Sequence changes in a nanobody designed against a Fusarium BTB domain-containing protein

The target was a BTB domain-containing protein from Fusarium, possibly a single domain of it: MQKAQKAGQFTDFALLCKGKKIPVHEIIICAQSKVFNAACTSDFKVTRSGVYDLREYPLELVEMMADYFYVGHYDNPIRVASKLSLSMHSSMLALADKYDIQGLIRQAIDLYIRRLKHKKATKRLID

The starting nanobody, numbered sequentially along its chain, was: DVQLVESGGGLVQPGGSLRLSCAASGDTSIFNAMGWYRQAPGKQRELVATITSYGNTFYADSVKGRFTISRDNAKNTVYLQMNSLRPEDTAVYYCNAIRYRGSRYVYDYWGQGTLVTVSS

Backbone model:
Amino acid sequence: MQKAQKAGQFTDFALLCKGKKIPVHEIIICAQSKVFNAACTSDFKVTRSGVYDLREYPLELVEMMADYFYVGHYDNPIRVASKLSLSMHSSMLALADKYDIQGLIRQAIDLYIRRLKHKKATKRLID
Amino acid sequence: DVQLVESGGGLVQPGGSLRLSCAASGDTSIFNAMGWYRQAPGKQRELVATITSYGNTFYADSVKGRFTISRDNAKNTVYLQMNSLRPEDTAVYYCNAIRYRGSRYVYDYWGQGTLVTVSS
């Protein structure tokens, strides 16, 4: 499905962020988020436009959320957890919480904890 | 800026209860998540419980069913009710808060910690 998504094949919805449309499949997105599901099944605004506006978020974060929807994780399976910052995982937690993406919330917390264990304790723990 | 102040730590017998509080001062904006971590001597800091601004809660397996996290968003305060305390719950408990600001990455805030000792 992610190959079809990246190629725009059979997509029926889009996430809009920083002027970029990220083509997606409603059934993939709405099955995993009650908030997106409610927006996708609304009779008027989102259904008519076929686009959900996420302009308040960085593009990279929205792209990582799309990766989660399609492949079940947002860090690269080999080494991305050691390269993503604590602030990236915290940002993903906030995004996933707002859109009620339960599996993504749990993944963001787990990755935050793993990254925390690889840093020395500091007053910030986010550097 | 933001400061987190923990309270409610102390000495308690096994099977006892404590209630931790963490109040945020400074910026009154709501936090996206607040939670508790703990660090026992010689061990790494671990998650105890987290509560999000939308009310989602997560617990470490070791405390599930015994600890309850709650949040008063109007006061920017998080609470941890700790019941059926065991000696292995002995640790410094740290409050944590996370805030997302528009297109910026989130800021993570930490308190100074409050000691909980469970000993007979």

All structures were computed, and every judgment of binding came from a prediction of interface quality rather than a measurement.

The first round introduced Asn32His/Asn56Leu/Tyr107Trp/Asp108Glu into the binder. Asn32 had rested against target Ala94, Asn56 had hydrogen-bonded to target Asp97 and Gln102, and Asp108 to target Ser90 and Tyr112, while Tyr107 had no regular partner. The combination was computed to be unfavorable and was discarded. The variant could not be placed reliably on the target. Leucine cannot form the side-chain hydrogen bonds of asparagine, although any of the four changes could have contributed.

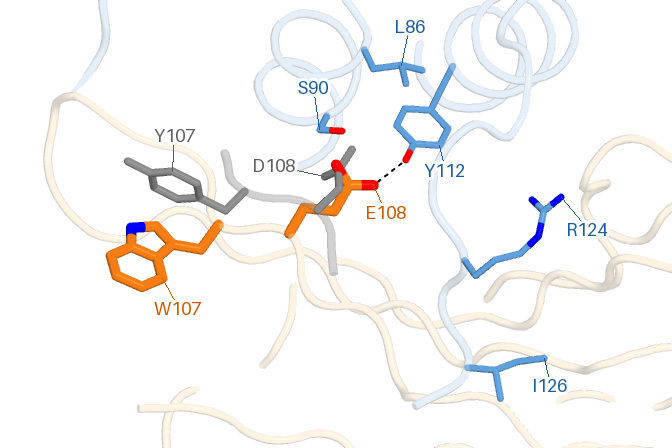
Binder changes Asp108Glu and Tyr107Trp, with old side chains gray, new ones orange, and target residues including Ser90 and Tyr112 blue. Only one of the repeated predictions is pictured each time, with dashes for its possible hydrogen bonds; the text follows the consensus of the predictions, so the two can differ.

Round two made the single change Tyr105Ser in CDR3, where the tyrosine had lain against target Met88. Predicted affinity rose, and the variant became the parent sequence for subsequent changes. Ser105 found no lasting partner, and binder Ile98 lost its contact with target Ser90, so the contacts did not explain the gain.

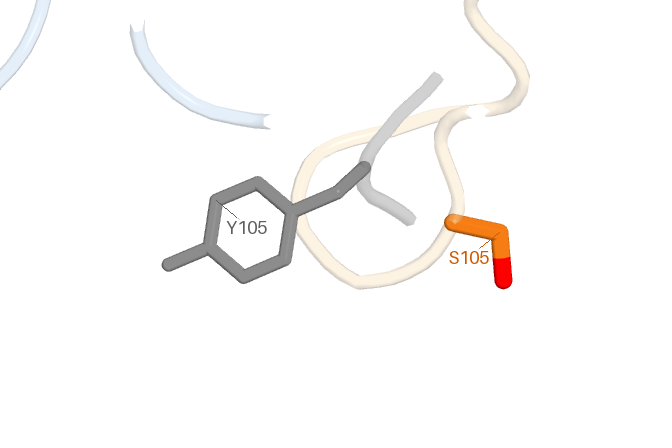
Binder change Tyr105Ser in an overlay of the two designs.

Tyr54Arg/Tyr59Trp/Tyr100Arg followed in round three. Tyr54 had leaned on target Asp97 and Lys98, Tyr59 had grazed target Arg106, and Tyr100 had covered target Ser91 and Ala94. The score was essentially unchanged, and the parent sequence was retained. Arg54 kept the old contacts and added a hydrogen bond to the backbone of target Asp97, Arg100 formed a salt bridge with target Glu56, and binder Asn56 bonded to target Asp100. These polar gains may only have repaid the cost of stripping water from charged groups.

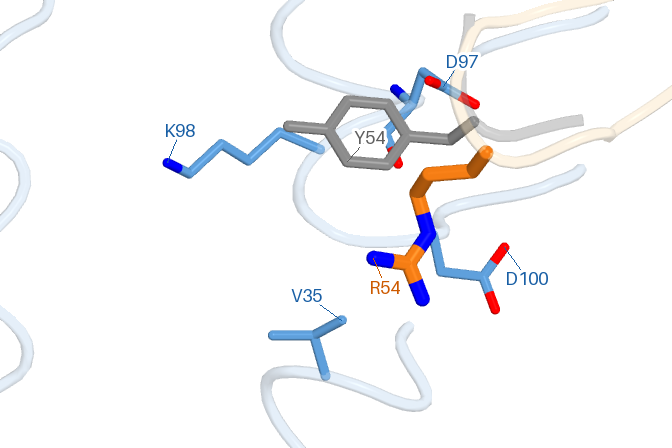
Binder change Tyr54Arg beside target Asp97, Lys98 and Asp100.

Round four tested Arg99Tyr, at a CDR3 position with no consistent target contact. The change was computed to be about neutral and was not kept. The tyrosine likewise engaged nothing, which probably accounted for the result, although binder Asp108 no longer lay against target Tyr112.

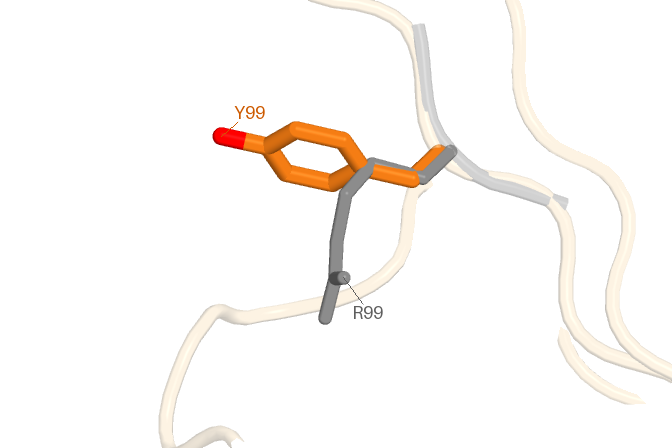
Binder change Arg99Tyr.

Round five combined that change with another, as Arg99Tyr/Asp108Gly. Arg99 had been free of the target, whereas Asp108 had pressed against target Tyr112 and hydrogen-bonded to it. The modelled interface improved greatly, and both changes were carried forward. The nanobody shifted, with Gly108 bonding to target Tyr112 through its backbone and binder Asn32 and Ile98 reaching target Leu93. The backbone of binder Arg45 bonded to target Lys117, while some contacts with target Ala94, Ile109 and Ile113 lapsed. Since Arg99Tyr alone had been neutral, the glycine appeared decisive, at least alongside Tyr99. Removing a charged side chain may have let the loop settle against a largely hydrophobic surface.

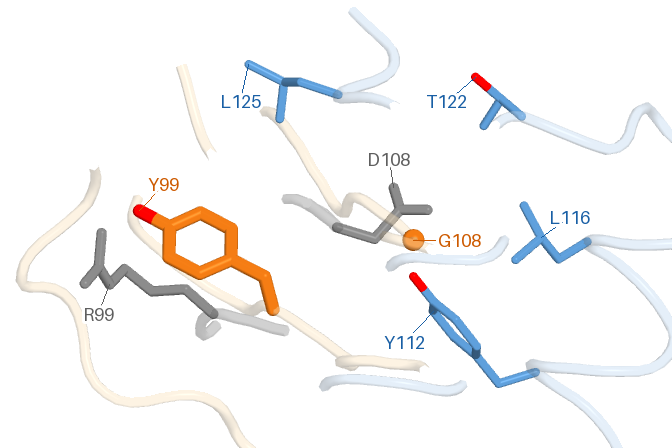
Binder changes Asp108Gly and Arg99Tyr with target Tyr112, Leu116 and Leu125.

In round six the changes were Thr52Ile/Ile98Tyr/Tyr107Trp/Gly108Ile. Thr52 had hydrogen-bonded to target Asp97, and Ile98 had nestled among target Leu93, Ile109 and Tyr112. Tyr107 had touched target Leu125 and Ile126, and both it and Gly108 had made backbone bonds to target Tyr112. The set was predicted to destabilize the complex severely and was rejected. No credible binding arrangement emerged. Loss of the threonine hydroxyl and crowding around target Tyr112 were both plausible causes.

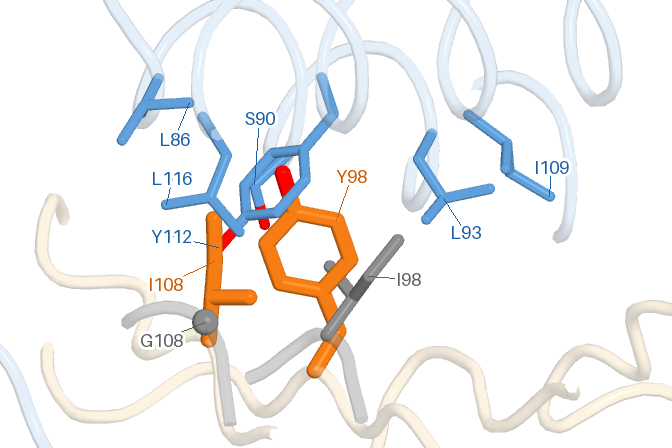
Binder changes Ile98Tyr and Gly108Ile, overlaid near target Leu93, Ile109 and Tyr112.

Round seven examined Ser29Val/Ile30Ser/Tyr107Pro. The two CDR1 residues had made no persistent contact, while Tyr107 still engaged target Tyr112, Leu125 and Ile126. This variant was superior by the score and replaced the parent sequence. Residues 29 and 30 stayed clear of the target, Pro107 only brushed target Leu125, and binder Val106 lost its contacts with target Leu86, Ser87 and Tyr112. The contacts thus offered no explanation, though proline might have stiffened CDR3 in a useful conformation.

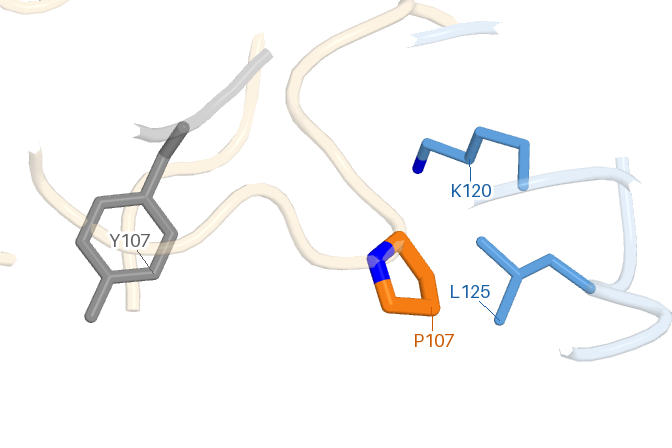
Binder change Tyr107Pro, overlaid near target Lys120 and Leu125.

Tyr54Asn/Gly108Leu was tried in round eight. Tyr54 had lain across target Asp97 and Lys98, and Gly108 by then had no regular partner. Predicted affinity fell, so neither change was adopted. Asn54 added hydrogen bonds to target Asp97 but left Lys98, and Leu108 skimmed target Leu116. Binder Ser53 lost its backbone bond to target Asp97, and binder Trp110 came away from target Leu116. Either the shorter reach at position 54 or the added bulk at 108 could have outweighed the new bonds.

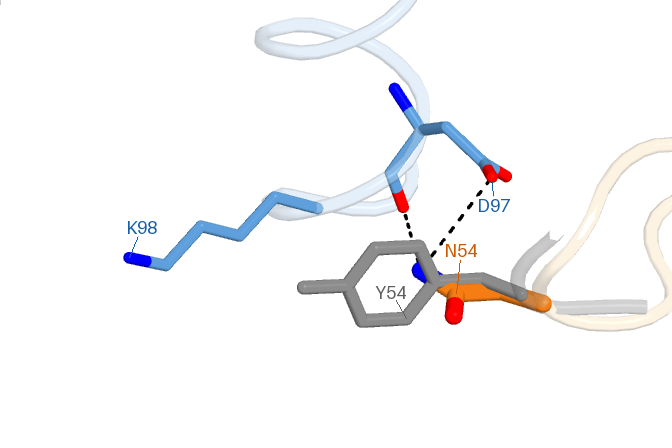
Binder change Tyr54Asn with target Asp97 and Lys98.

Round nine comprised Asn32Val/Thr52Asn/Tyr54His/Tyr100Ile. Asn32 had bonded to the backbone of target Ser90 and touched target Leu93, Thr52 and Tyr54 had both held target Asp97, and Tyr100 had lightly met target Ser90 and Ala94. The modelled interface deteriorated sharply, and the parent sequence stood. The variant had no dependable placement, perhaps because the polar attachments at target Ser90 and Asp97 were disturbed together.

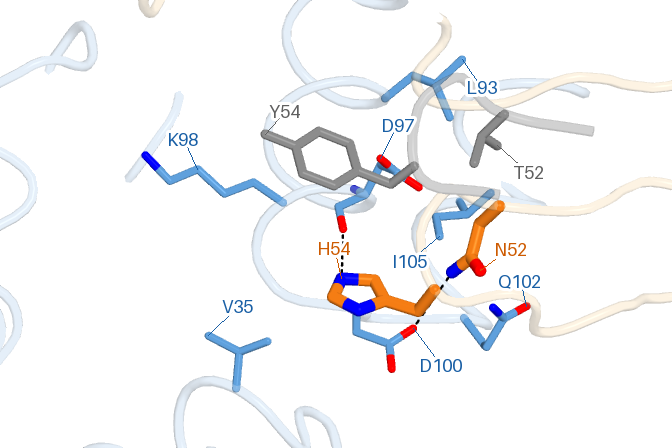
Binder changes Thr52Asn and Tyr54His with target Leu93, Asp97 and Lys98.

For round ten the binder carried Thr50Ile/Thr52Arg/Tyr59Ser/Tyr109Ser. Thr52 had bonded to target Asp97, while Thr50, Tyr59 and Tyr109 had made glancing contact with target Ile109, Arg106 and Leu116, respectively. Computed to be strongly unfavorable, the set was dropped. Its position on the target was uncertain. Suspicion fell on Thr52Arg, the only change to a closely engaged residue, but this round did not isolate it.

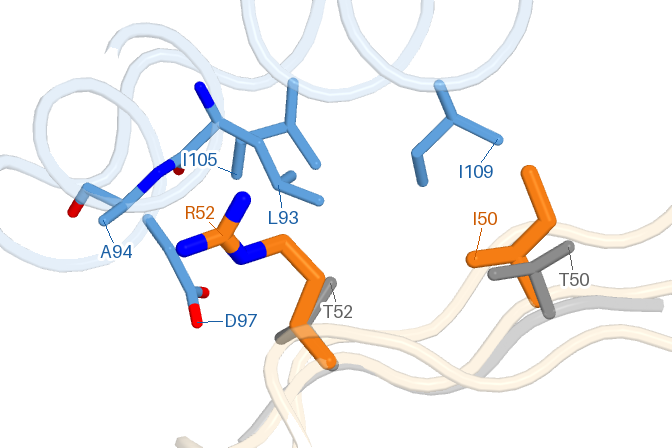
Binder changes Thr52Arg and Thr50Ile, overlaid near target Asp97, Ile105 and Ile109.

Round eleven brought Thr50Phe/Asn96Thr/Tyr100Phe/Tyr109Leu. All four old residues had made only marginal contacts: Thr50 with target Ile109, Asn96 with target Ile113 and Leu116, Tyr100 with target Ser90 and Ala94, and Tyr109 with target Leu116. The variant was inferior by the score and was set aside. Phe50 settled against target Ile109 and binder Asn32 gained a bond to target Ser90, but Thr96 no longer reached target Ile113 and Leu109 lost contact altogether. Phe100 remained peripheral. These mixed shifts identified no clear cause.

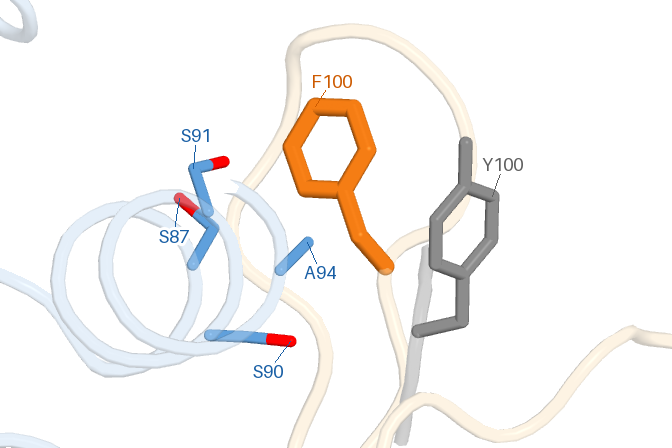
Binder change Tyr100Phe with target Ser87, Ser90, Ser91 and Ala94.

The twelfth round applied Asn56His/Phe58Thr/Ile98Tyr/Tyr100Gln. Asn56 had bonded to target Asp97 and Gln102, and Phe58 had lain along target Gln102, Ile105 and Arg106. Ile98 had sat among target Leu93, Ile109 and Tyr112, with Tyr100 at the fringe of the interface. Predicted affinity fell steeply, and the parent sequence was kept. No trustworthy complex was obtained. Removing one ring from a helix face while forcing another into the space of an isoleucine may have spoiled the fit.

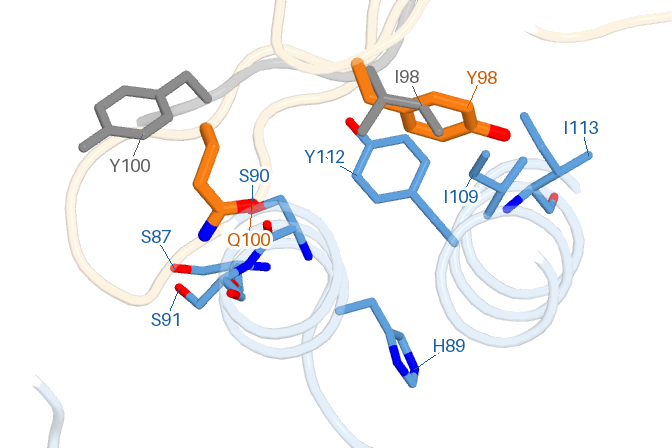
Binder changes Ile98Tyr and Tyr100Gln, overlaid near target Ser90, Ile109 and Tyr112.

Round thirteen tested Asn32Arg/Tyr54Ile/Phe58Asn. Asn32 had engaged target Ser90 and Leu93, Tyr54 target Asp97 and Lys98, and Phe58 target Gln102, Ile105 and Arg106. These changes were predicted to destabilize the complex greatly and were not retained. The binding mode was unresolved. A long, charged residue beside target Leu93 and the loss of two aromatic surfaces were possible reasons that could not be separated.

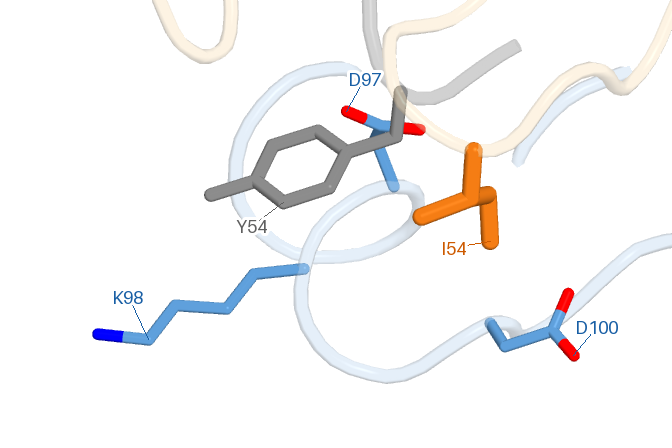
Binder change Tyr54Ile with target Asp97, Lys98 and Asp100.

In round fourteen, Thr50Val/Arg101Lys/Gly102Ser/Val106Asp was introduced. Thr50 had just reached target Ile109, and the three CDR3 residues had lacked stable contacts. The modelled interface improved, and all four changes entered the parent sequence. Val50 sat against target Ile109, Lys101 grazed target Ser87, and Ser102 and Asp106 remained unengaged. Binder Phe58 also regained target Ile109, while Asn32 and the Tyr99 backbone gained bonds to target Ser90. Valine replaces the hydroxyl of threonine with a methyl group at little change in size, which plausibly suited an isoleucine neighbor, although its contribution was not isolated.

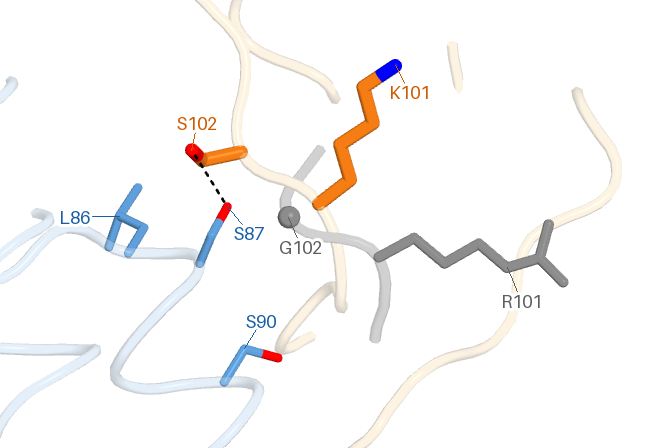
Binder changes Arg101Lys and Gly102Ser with target Leu86, Ser87 and Ser90.

Round fifteen made Thr52Arg alone, replacing the threonine that abutted target Asp97 and hydrogen-bonded to it. The variant was far inferior by the score and was rejected. It could not be positioned with any certainty, even though arginine is opposite in charge to aspartate. The site probably required a compact side chain with a well-placed hydroxyl, consistent with the isoleucine and asparagine variants, and this change could have sufficed to explain round ten.

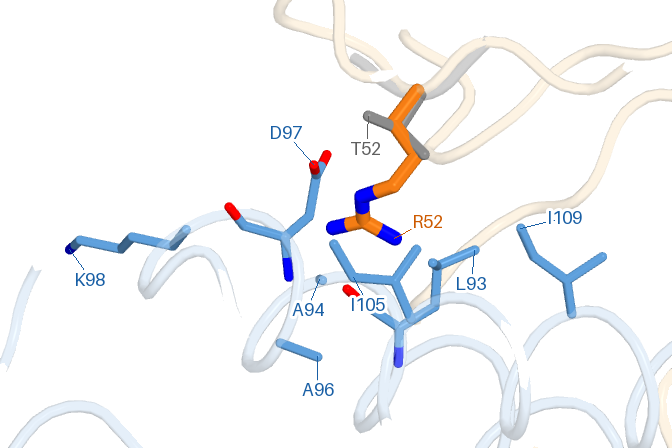
Binder change Thr52Arg, overlaid near target Leu93, Asp97 and Ile105.

The best design was therefore that of round fourteen, which carried Ser29Val/Ile30Ser/Thr50Val/Arg99Tyr/Arg101Lys/Gly102Ser/Tyr105Ser/Val106Asp/Tyr107Pro/Asp108Gly. Its interface was modelled with confidence, and its predicted affinity was far above that of the start. Its sequence was: DVQLVESGGGLVQPGGSLRLSCAASGDTVSFNAMGWYRQAPGKQRELVAVITSYGNTFYADSVKGRFTISRDNAKNTVYLQMNSLRPEDTAVYYCNAIYYKSSRSDPGYWGQGTLVTVSS

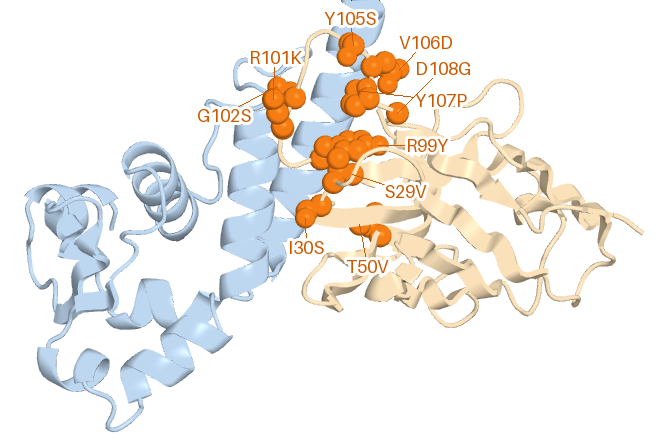
The whole final complex, with the target pale blue, the binder pale orange and side chains that differ from the start as orange spheres.

Overall, the predictions favored a binder that surrounded target Asp97 with neutral hydrogen-bonding groups from CDR2: the side chains of Thr52 and Asn56 and the backbones of Ser53 and Tyr54. The evidence was firmest for threonine at position 52, whereas position 54 accommodated a long arginine in place of tyrosine in one combination. Binder Asn32 and the Tyr99 backbone formed a second polar attachment at target Ser90. The hydrophobic helix faces were best matched by a small Val50 against target Ile109, an aromatic Phe58 over target Ile105 and Ile109, and an aliphatic Ile98 among target Leu93, Ile109 and Tyr112. The binder's aromatic Tyr37, Tyr109 and Trp110 together covered target Tyr112, Ile113 and Leu116, with Tyr109 also bonding to target Lys119.

The predictions also favored glycine at binder position 108 and argued clearly against arginine at 52. On the weaker evidence of combined changes, they disfavored large side chains at 108, aromatic rings at 50 or 98, and replacement of Asn32, Asn56 or Phe58. Extra hydrogen bonds or a salt bridge did not guarantee a computed gain, and side chains sized to the available space appeared to matter more.